Student: The target is a response regulatory domain-containing protein from unclassified Candidatus Omnitrophota.

Its sequence: MNTEHVVHHRKKRILAVDDDGLVRRSLEILLREAGYDPTVASNGQEALGFLVQRHFDLLITDIRMPGMDGLQVIQAVRQYCHEMKKQPIPEIVLTAYNDEQVRQSAIRLGVREFLLKPFKVDEFLKVLDRNLSR

The starting nanobody, numbered sequentially along the chain: QVQLQESGGGLVQAGGSLRLSCAASGRTSSIGLTGWFRQAPGTEREFVAAILRKSGITYYADSVKGRFTISIDKAKNTVYLQMNSLKPEDTAVYYCAANTPDDDGEYFVYWGQGTQVTVSS

Here is the predicted structure of the unmutated complex.
């Protein structure tokens, strides 16, 4: 047995943050059915608590959240990975209908993946696959 | 190698304050992240707070945000947890833990022995 075999048997771990309980439930179910290992958080503070306890391969975050918003979550995750010398974690931002100001702020921060809520399952899975297969 | 020793636990009335200390020895300059966890009888160990050594960025569990403050004194290689407005549900053994950038683990690798905090009503 070689190290390549061990690496390929590990499920990708996804940190998902959204203050809407229905969105969190949907994300958790969808991600598990697709073969991923989701950890869902209801706010930015909870998400960062999970971040420092376990490895994650992808961050999915809503932007408009009470208290710590998703842009603040992204910045905190990036700083954590930088200081701990971990590989950068790819990011997918979930946006509510027609929120151009938030979208532009995320683009200025360098976020490259966006999904509009509600999203189609096949579109969601395509975005996940292209960010996790590399 | 890194060794961690907690101190400052004890008995305090609800609404009171305590400050826990975590003194680090050994290869302390290699520590990237230091945190506090706690465990009450019959429960799983839960995250409380953490601090990045270089930047000083802090992380808190929702249950303690606004009441607890984590800080670091690099000269003394000591991390503190200031616990204010204590509640009976904060009663637990508190553990200091550390991770370094050179470790591949997802988990805090170095752990102290724990210090008891008891909050009476």
């Amino acid at each position: 047995m070689n190290t390549e075999h061990v690496v390929h048997h590990r499920k990708k771990r996804i940190l998902a943050v959204d203050d809407d309980g229905l969105v969190r439930r949907s994300l958790e179910i969808l991600l598990r059915e697709a073969g991923y290992d989701p950890t869902v958080a209801s706010n930015g503070q909870e998400a960062l608590g999970f971040l420092v306890q376990r490895h994650f391969d992808l961050l999915i975050t809503d932007i408009r959240m009470p208290g710590m918003d998703g842009l603040q979550v992204i910045q905190a995750v990036r700083q954590y990975c930088h200081e701990m010398k971990k590989q950068p974690i790819p990011e997918i931002v979930l946006t509510a209908y027609n929120d151009e100001q938030v979208r532009q702020s995320a683009i200025r921060l360098g976020v490259r993946e966006f999904l509009l809520k509600p999203f189609k399952v096949d579109e969601f899975l395509k975005v996940l696959d292209r960010n996790l297969s590399r | 190698q890194v060794q961690l020793q907690e101190s400052g636990g004890g008995l305090v009335q609800a609404g009171g304050s305590l400050r826990l200390s975590c003194a680090a020895s050994g290869r302390t300059s290699s520590i990237g992240l230091t945190g506090w966890f706690r465990q009450a009888p019959g429960t799983e160990r839960e995250f409380v707070a953490a601090i990045l050594r270089k930047s000083g960025i802090t992380y808190y569990a929702d249950s303690v945000k606004g009441r607890f403050t984590i800080s670091i004194d690099k000269a003394k290689n000591t991390v503190y947890l200031q616990m204010n407005s204590l509640k009976p549900e904060d009663t637990a053994v508190y553990y200091c833990a550390a991770n370094t950038p050179d470790d591949d683990g997802e988990y805090f690798v170095y752990w102290g022995q724990g210090t008891q905090v008891t909050v009476s009503s």

Tutor: All structures and binding effects here are computed, not measured.

Student: What happens with A50G and S55K, both in the binder's CDR2?

Tutor: This mutant is predicted to bind far worse than the starting design, our reference. Position 50 has no steady target contact with either residue. S55 hydrogen-bonds to target E83 through both backbone and side chain, whereas lysine only rests against it, despite their opposite charges. Losing those bonds is a plausible cause, though the glycine could contribute.

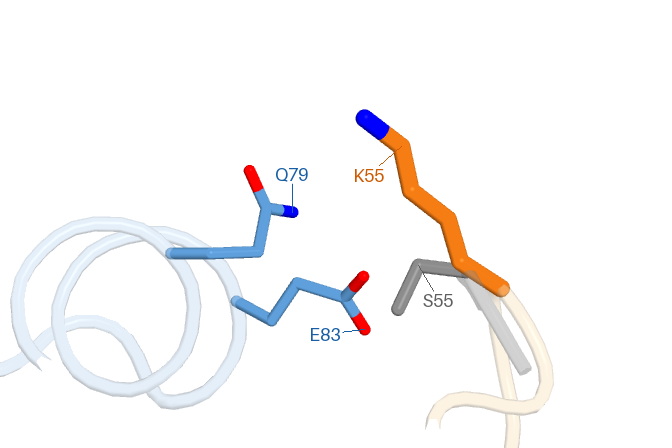
S55K near target Q79 and E83, with the old side chain gray, the new one orange and target residues blue. Each close-up shows one of several predicted models, with close polar atoms joined by dashes; the text follows the consensus of the predictions, so the two can differ.

Student: What about I57T, also in CDR2?

Tutor: Predicted binding is essentially unchanged, so the reference stays. I57 lies against target Q79, and the smaller, more polar threonine only grazes it. That contact seems to matter little.

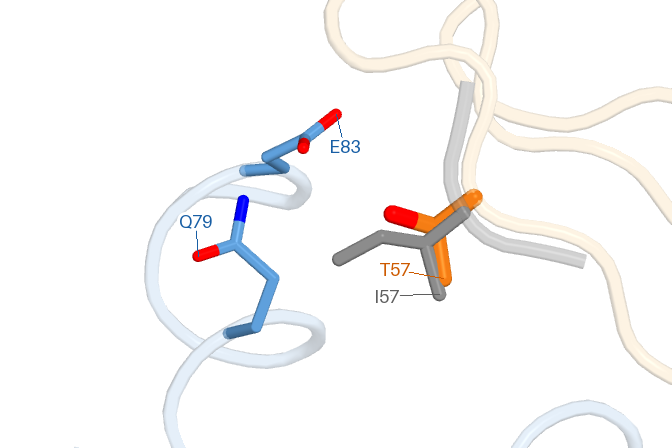
I57T beside target Q79 and E83.

Student: And S55I together with Y107L in CDR3?

Tutor: The pair is computed to be strongly unfavorable. Isoleucine contacts target Q79 and E83 but loses serine's hydrogen bonds. Binder Y107 only brushes target Q53 here, while leucine settles against Q53 and R54. The added contact may not make up for the lost bonds, but the mutations aren't separated.

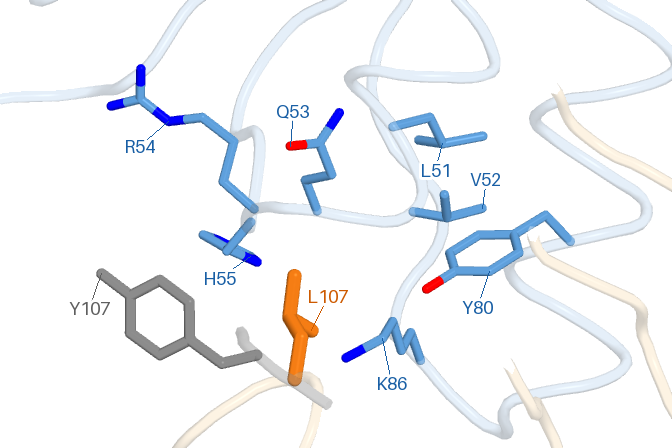
Y107L among target residues including Q53, R54 and K86.

Student: Does the charge reversal E106R in CDR3 matter?

Tutor: It leaves predicted binding about where it was and isn't kept. The glutamate has no steady contact, and arginine hardly reaches target K86. Binder Y107 gains a hydrogen bond to K86, with no evident net benefit.

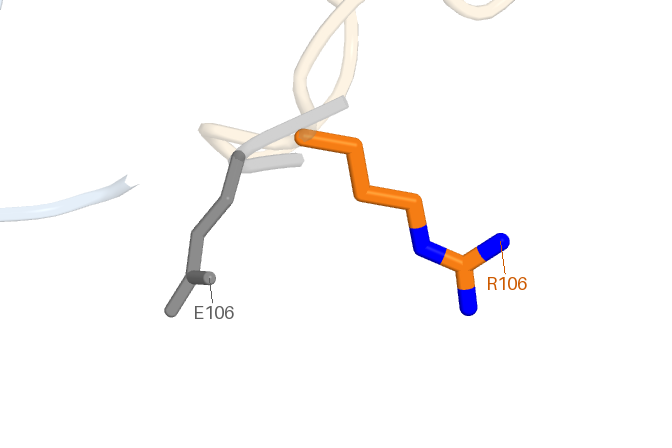
E106R, with the old binder laid onto the new pose and no target residue close enough to draw.

Student: What does L52N do in CDR2?

Tutor: It makes a much poorer predicted binder. L52 nestles against target Y80, E83 and M84. With asparagine, the complex can't be modelled reliably, so there are no new contacts to read. The aromatic ring and methionine there probably need a hydrophobic partner, which a polar amide isn't.

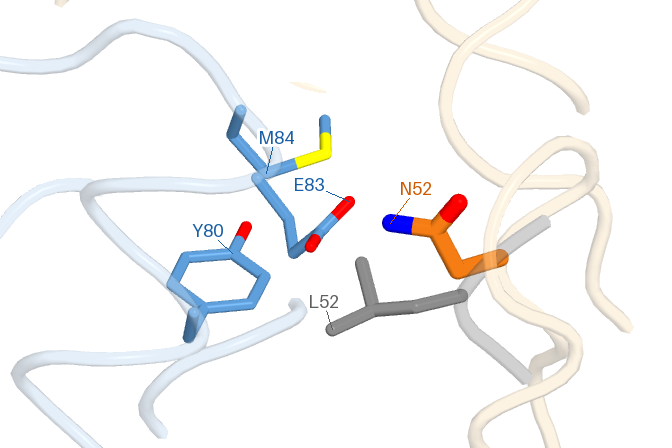
L52N near target Y80, E83 and M84.

Student: And L52F at the same position?

Tutor: That is computed to be about neutral, and leucine stays. Phenylalanine keeps target Y80 and E83 but trades M84 for Q79. The binder shifts: its L33 moves from target M84 to L51, and its framework F37 gains target G49 and V52 as its F47 leaves V52 and Q53. A larger hydrophobe apparently fits, with some rearrangement.

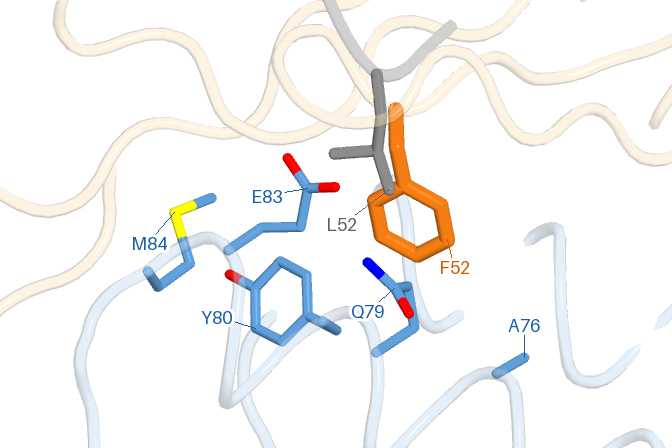
L52F among target residues including Q79, Y80, E83 and M84.

Student: How do P101A and V109A, both in CDR3, fare?

Tutor: This mutant is expected to be a stronger binder and becomes the reference, carrying both mutations forward. P101 touches target M84 and K85, while alanine keeps only M84. Position 109 has no steady contact before or after. These contacts don't explain the gain. Removing proline might let the loop settle differently, but neither mutation can be credited alone.

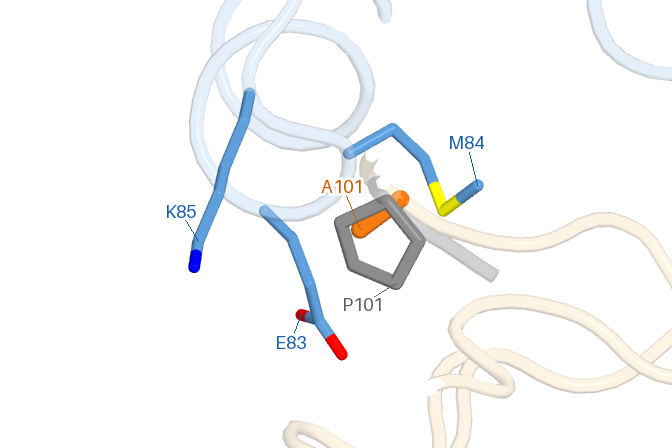
P101A beside target E83, M84 and K85.

Student: What about L52A with A101P, which restores the proline?

Tutor: Binding is predicted to be far worse, and no reliable arrangement of the complex emerges. In the reference, L52 covers target Y80, E83 and M84, and A101 touches M84. Since the starting design docks with proline, I mainly suspect L52A, whose methyl group is probably too small to replace leucine.

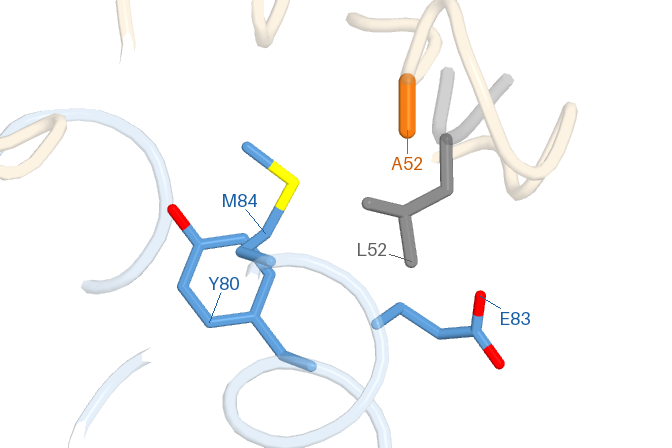
L52A near target Y80, E83 and M84.

Student: What comes of T100I and F108L in CDR3?

Tutor: The mutant is on a par with the reference in predicted binding, and neither mutation is kept. Position 100 only skims target M84 with either residue. F108 lightly touches target V52 and Q53, and leucine loses that. The binder also shifts, with its L33 leaving target M84 for L51 and Y80. Both mutated positions look peripheral.

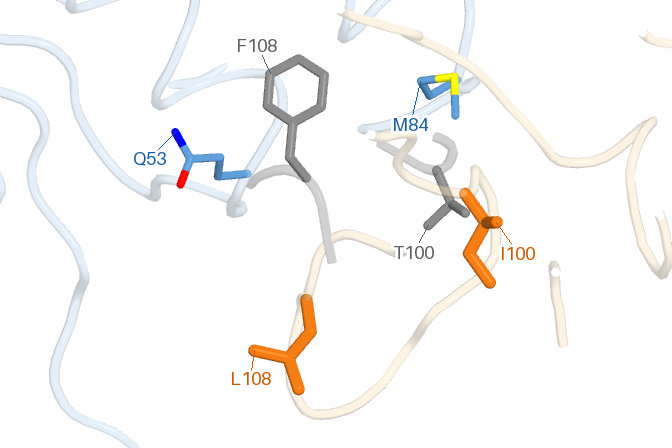
F108L and T100I near target Q53 and M84, with the old binder laid onto the new pose.

Student: And S55L by itself?

Tutor: It is expected to be a much weaker binder. Leucine keeps the backbone hydrogen bond to target E83 and lies against that residue, but has no hydroxyl to bond with it. This mutation stands alone and agrees with the lysine and isoleucine mutants. All are bulkier than serine and lose its side-chain bond, so the site probably needs a small hydrogen-bond donor.

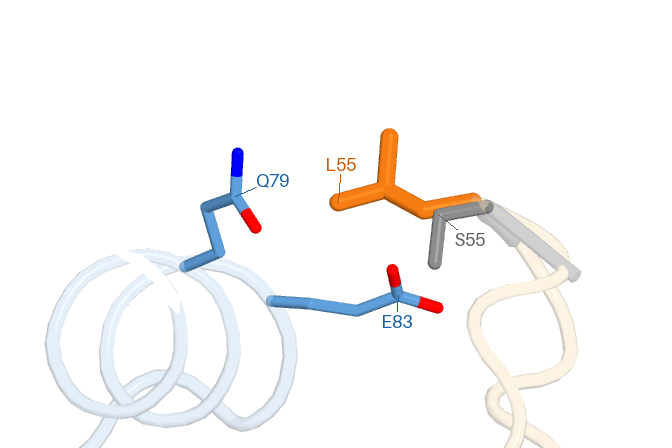
S55L beside target Q79 and E83.

Student: What happens with L33Q in CDR1 plus L52S?

Tutor: The computed effect is heavily unfavorable. Binder L33 sits against target V52 and M84. Glutamine keeps V52, gains Y80 and hydrogen-bonds to E83, but leaves M84. Serine at 52 also bonds to target E83, giving up Y80 and M84, and binder K54 loses its backbone bond to E83. New polar bonds seem a poor exchange for hydrophobic cover, though I can't divide the cost between the mutations.

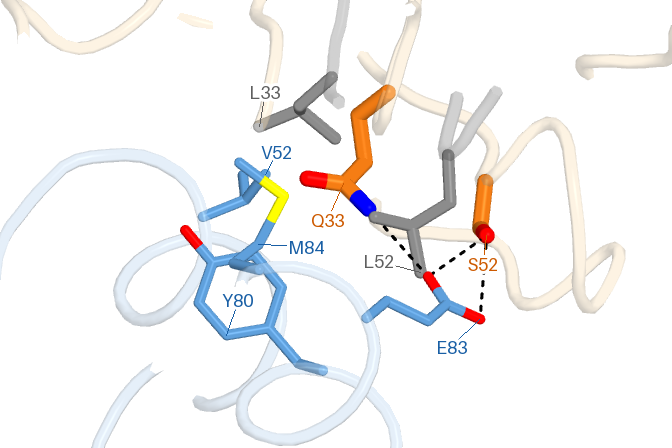
L33Q and L52S near target V52, Y80, E83 and M84.

Student: And L33P alone?

Tutor: This mutant is predicted to bind far worse. Proline retains target M84 but swaps V52 for Y80. Binder L52 loses target M84, and binder Y107 loses target V52 and H55. Like glutamine, proline may fail to fill leucine's place between V52 and M84, and its rigid backbone could disturb neighboring contacts.

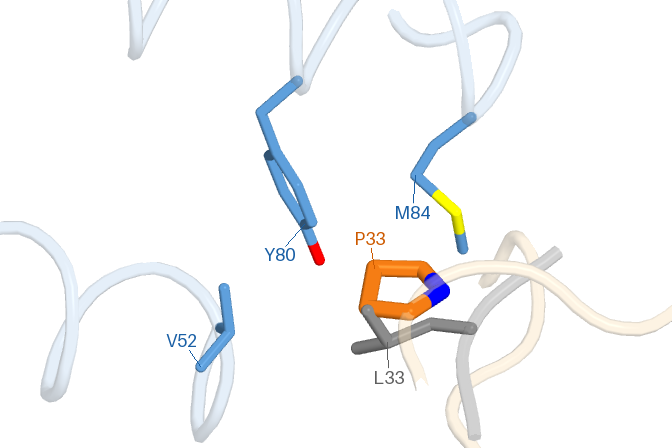
L33P near target V52, Y80 and M84.

Student: How about K54Y in CDR2 with Y107A?

Tutor: Together they give a poorer predicted binder. Tyrosine at 54 preserves lysine's contact with target E83, including the backbone hydrogen bond. In the current reference, binder Y107 spreads across target V52, Q53, R54, H55 and K86, hydrogen-bonding to K86. Alanine reaches only Q53. Losing the ring and hydroxyl is the likelier cause, although K54Y also removes a positive charge near target E83.

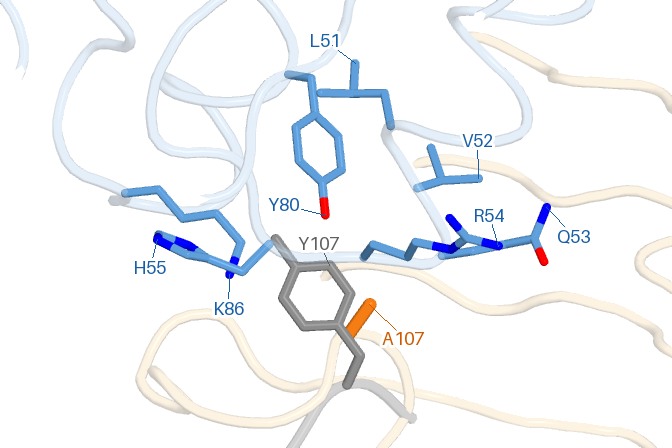
Y107A among target residues including V52, Q53, R54, H55 and K86.

Student: What does A101L do?

Tutor: It yields a better predicted binder and becomes the reference. Alanine and leucine both contact target M84, so no new partner explains the gain. Leucine's longer hydrophobic side chain may simply cover the methionine more fully.

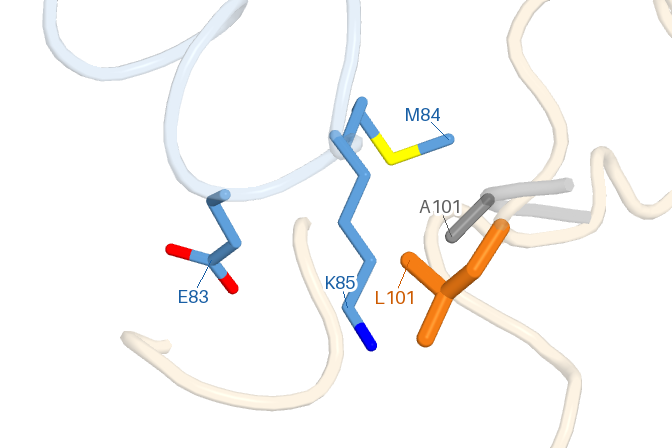
A101L beside target E83, M84 and K85.

Student: And A50F with F108L?

Tutor: That combination is computed to be unfavorable. Binder A50 hardly touches target V52, while phenylalanine presses against L48 and V52. Leucine at 108 again loses the light contact with target V52 and Q53. The binder shifts, its L33 leaving target M84 and its F47 leaving V52 and Q53. Similar shifts, and F108L itself, appeared in neutral mutants, so crowding at 50 is my tentative explanation.

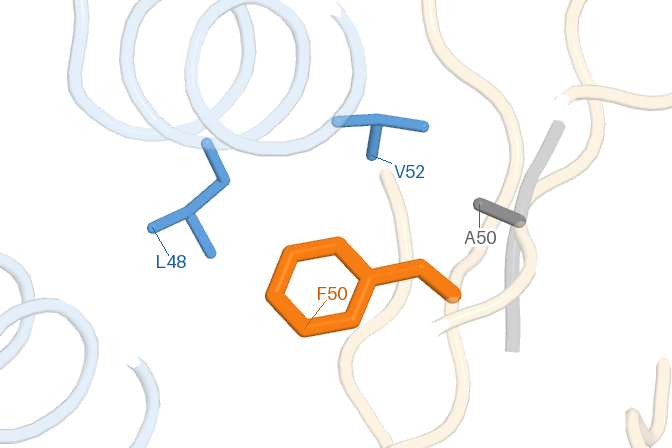
A50F beside target L48 and V52.

Student: Which design comes out best overall?

Tutor: The A101L mutant, which differs from the start by P101L and V109A. It is predicted to bind better than the start, with a confidently modelled interface.

Its sequence: QVQLQESGGGLVQAGGSLRLSCAASGRTSSIGLTGWFRQAPGTEREFVAAILRKSGITYYADSVKGRFTISIDKAKNTVYLQMNSLKPEDTAVYYCAANTLDDDGEYFAYWGQGTQVTVSS

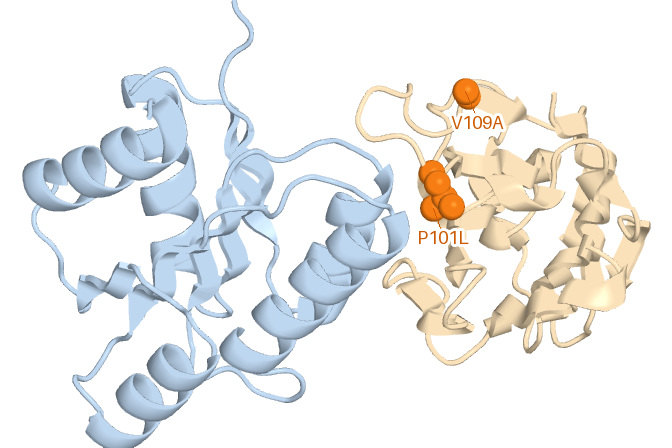
The whole final complex, with the target pale blue, the binder pale orange and side chains that differ from the start as orange spheres.

Student: So what does this target want from a binder?

Tutor: The predictions favor hydrophobic cover over target V52, Y80 and M84. That means leucine at binder positions 33 and 101, and leucine or phenylalanine at 52. Target E83 is best met by serine at 55, alongside the backbone hydrogen bond from 54. Tyrosine at 107 appears useful for spanning target V52 to H55 and bonding to K86. Binder F47, Y59 and K65 also contact the target, but no mutant tests them.

The predictions argue against small or polar residues at 52, proline at 33 and bulky replacements at 55. Less certainly, they disfavor glutamine at 33, phenylalanine at 50 and alanine at 107. The mutations tried at 57, 100 and 106 make little difference, and extra contacts alone are no guarantee of better predicted binding.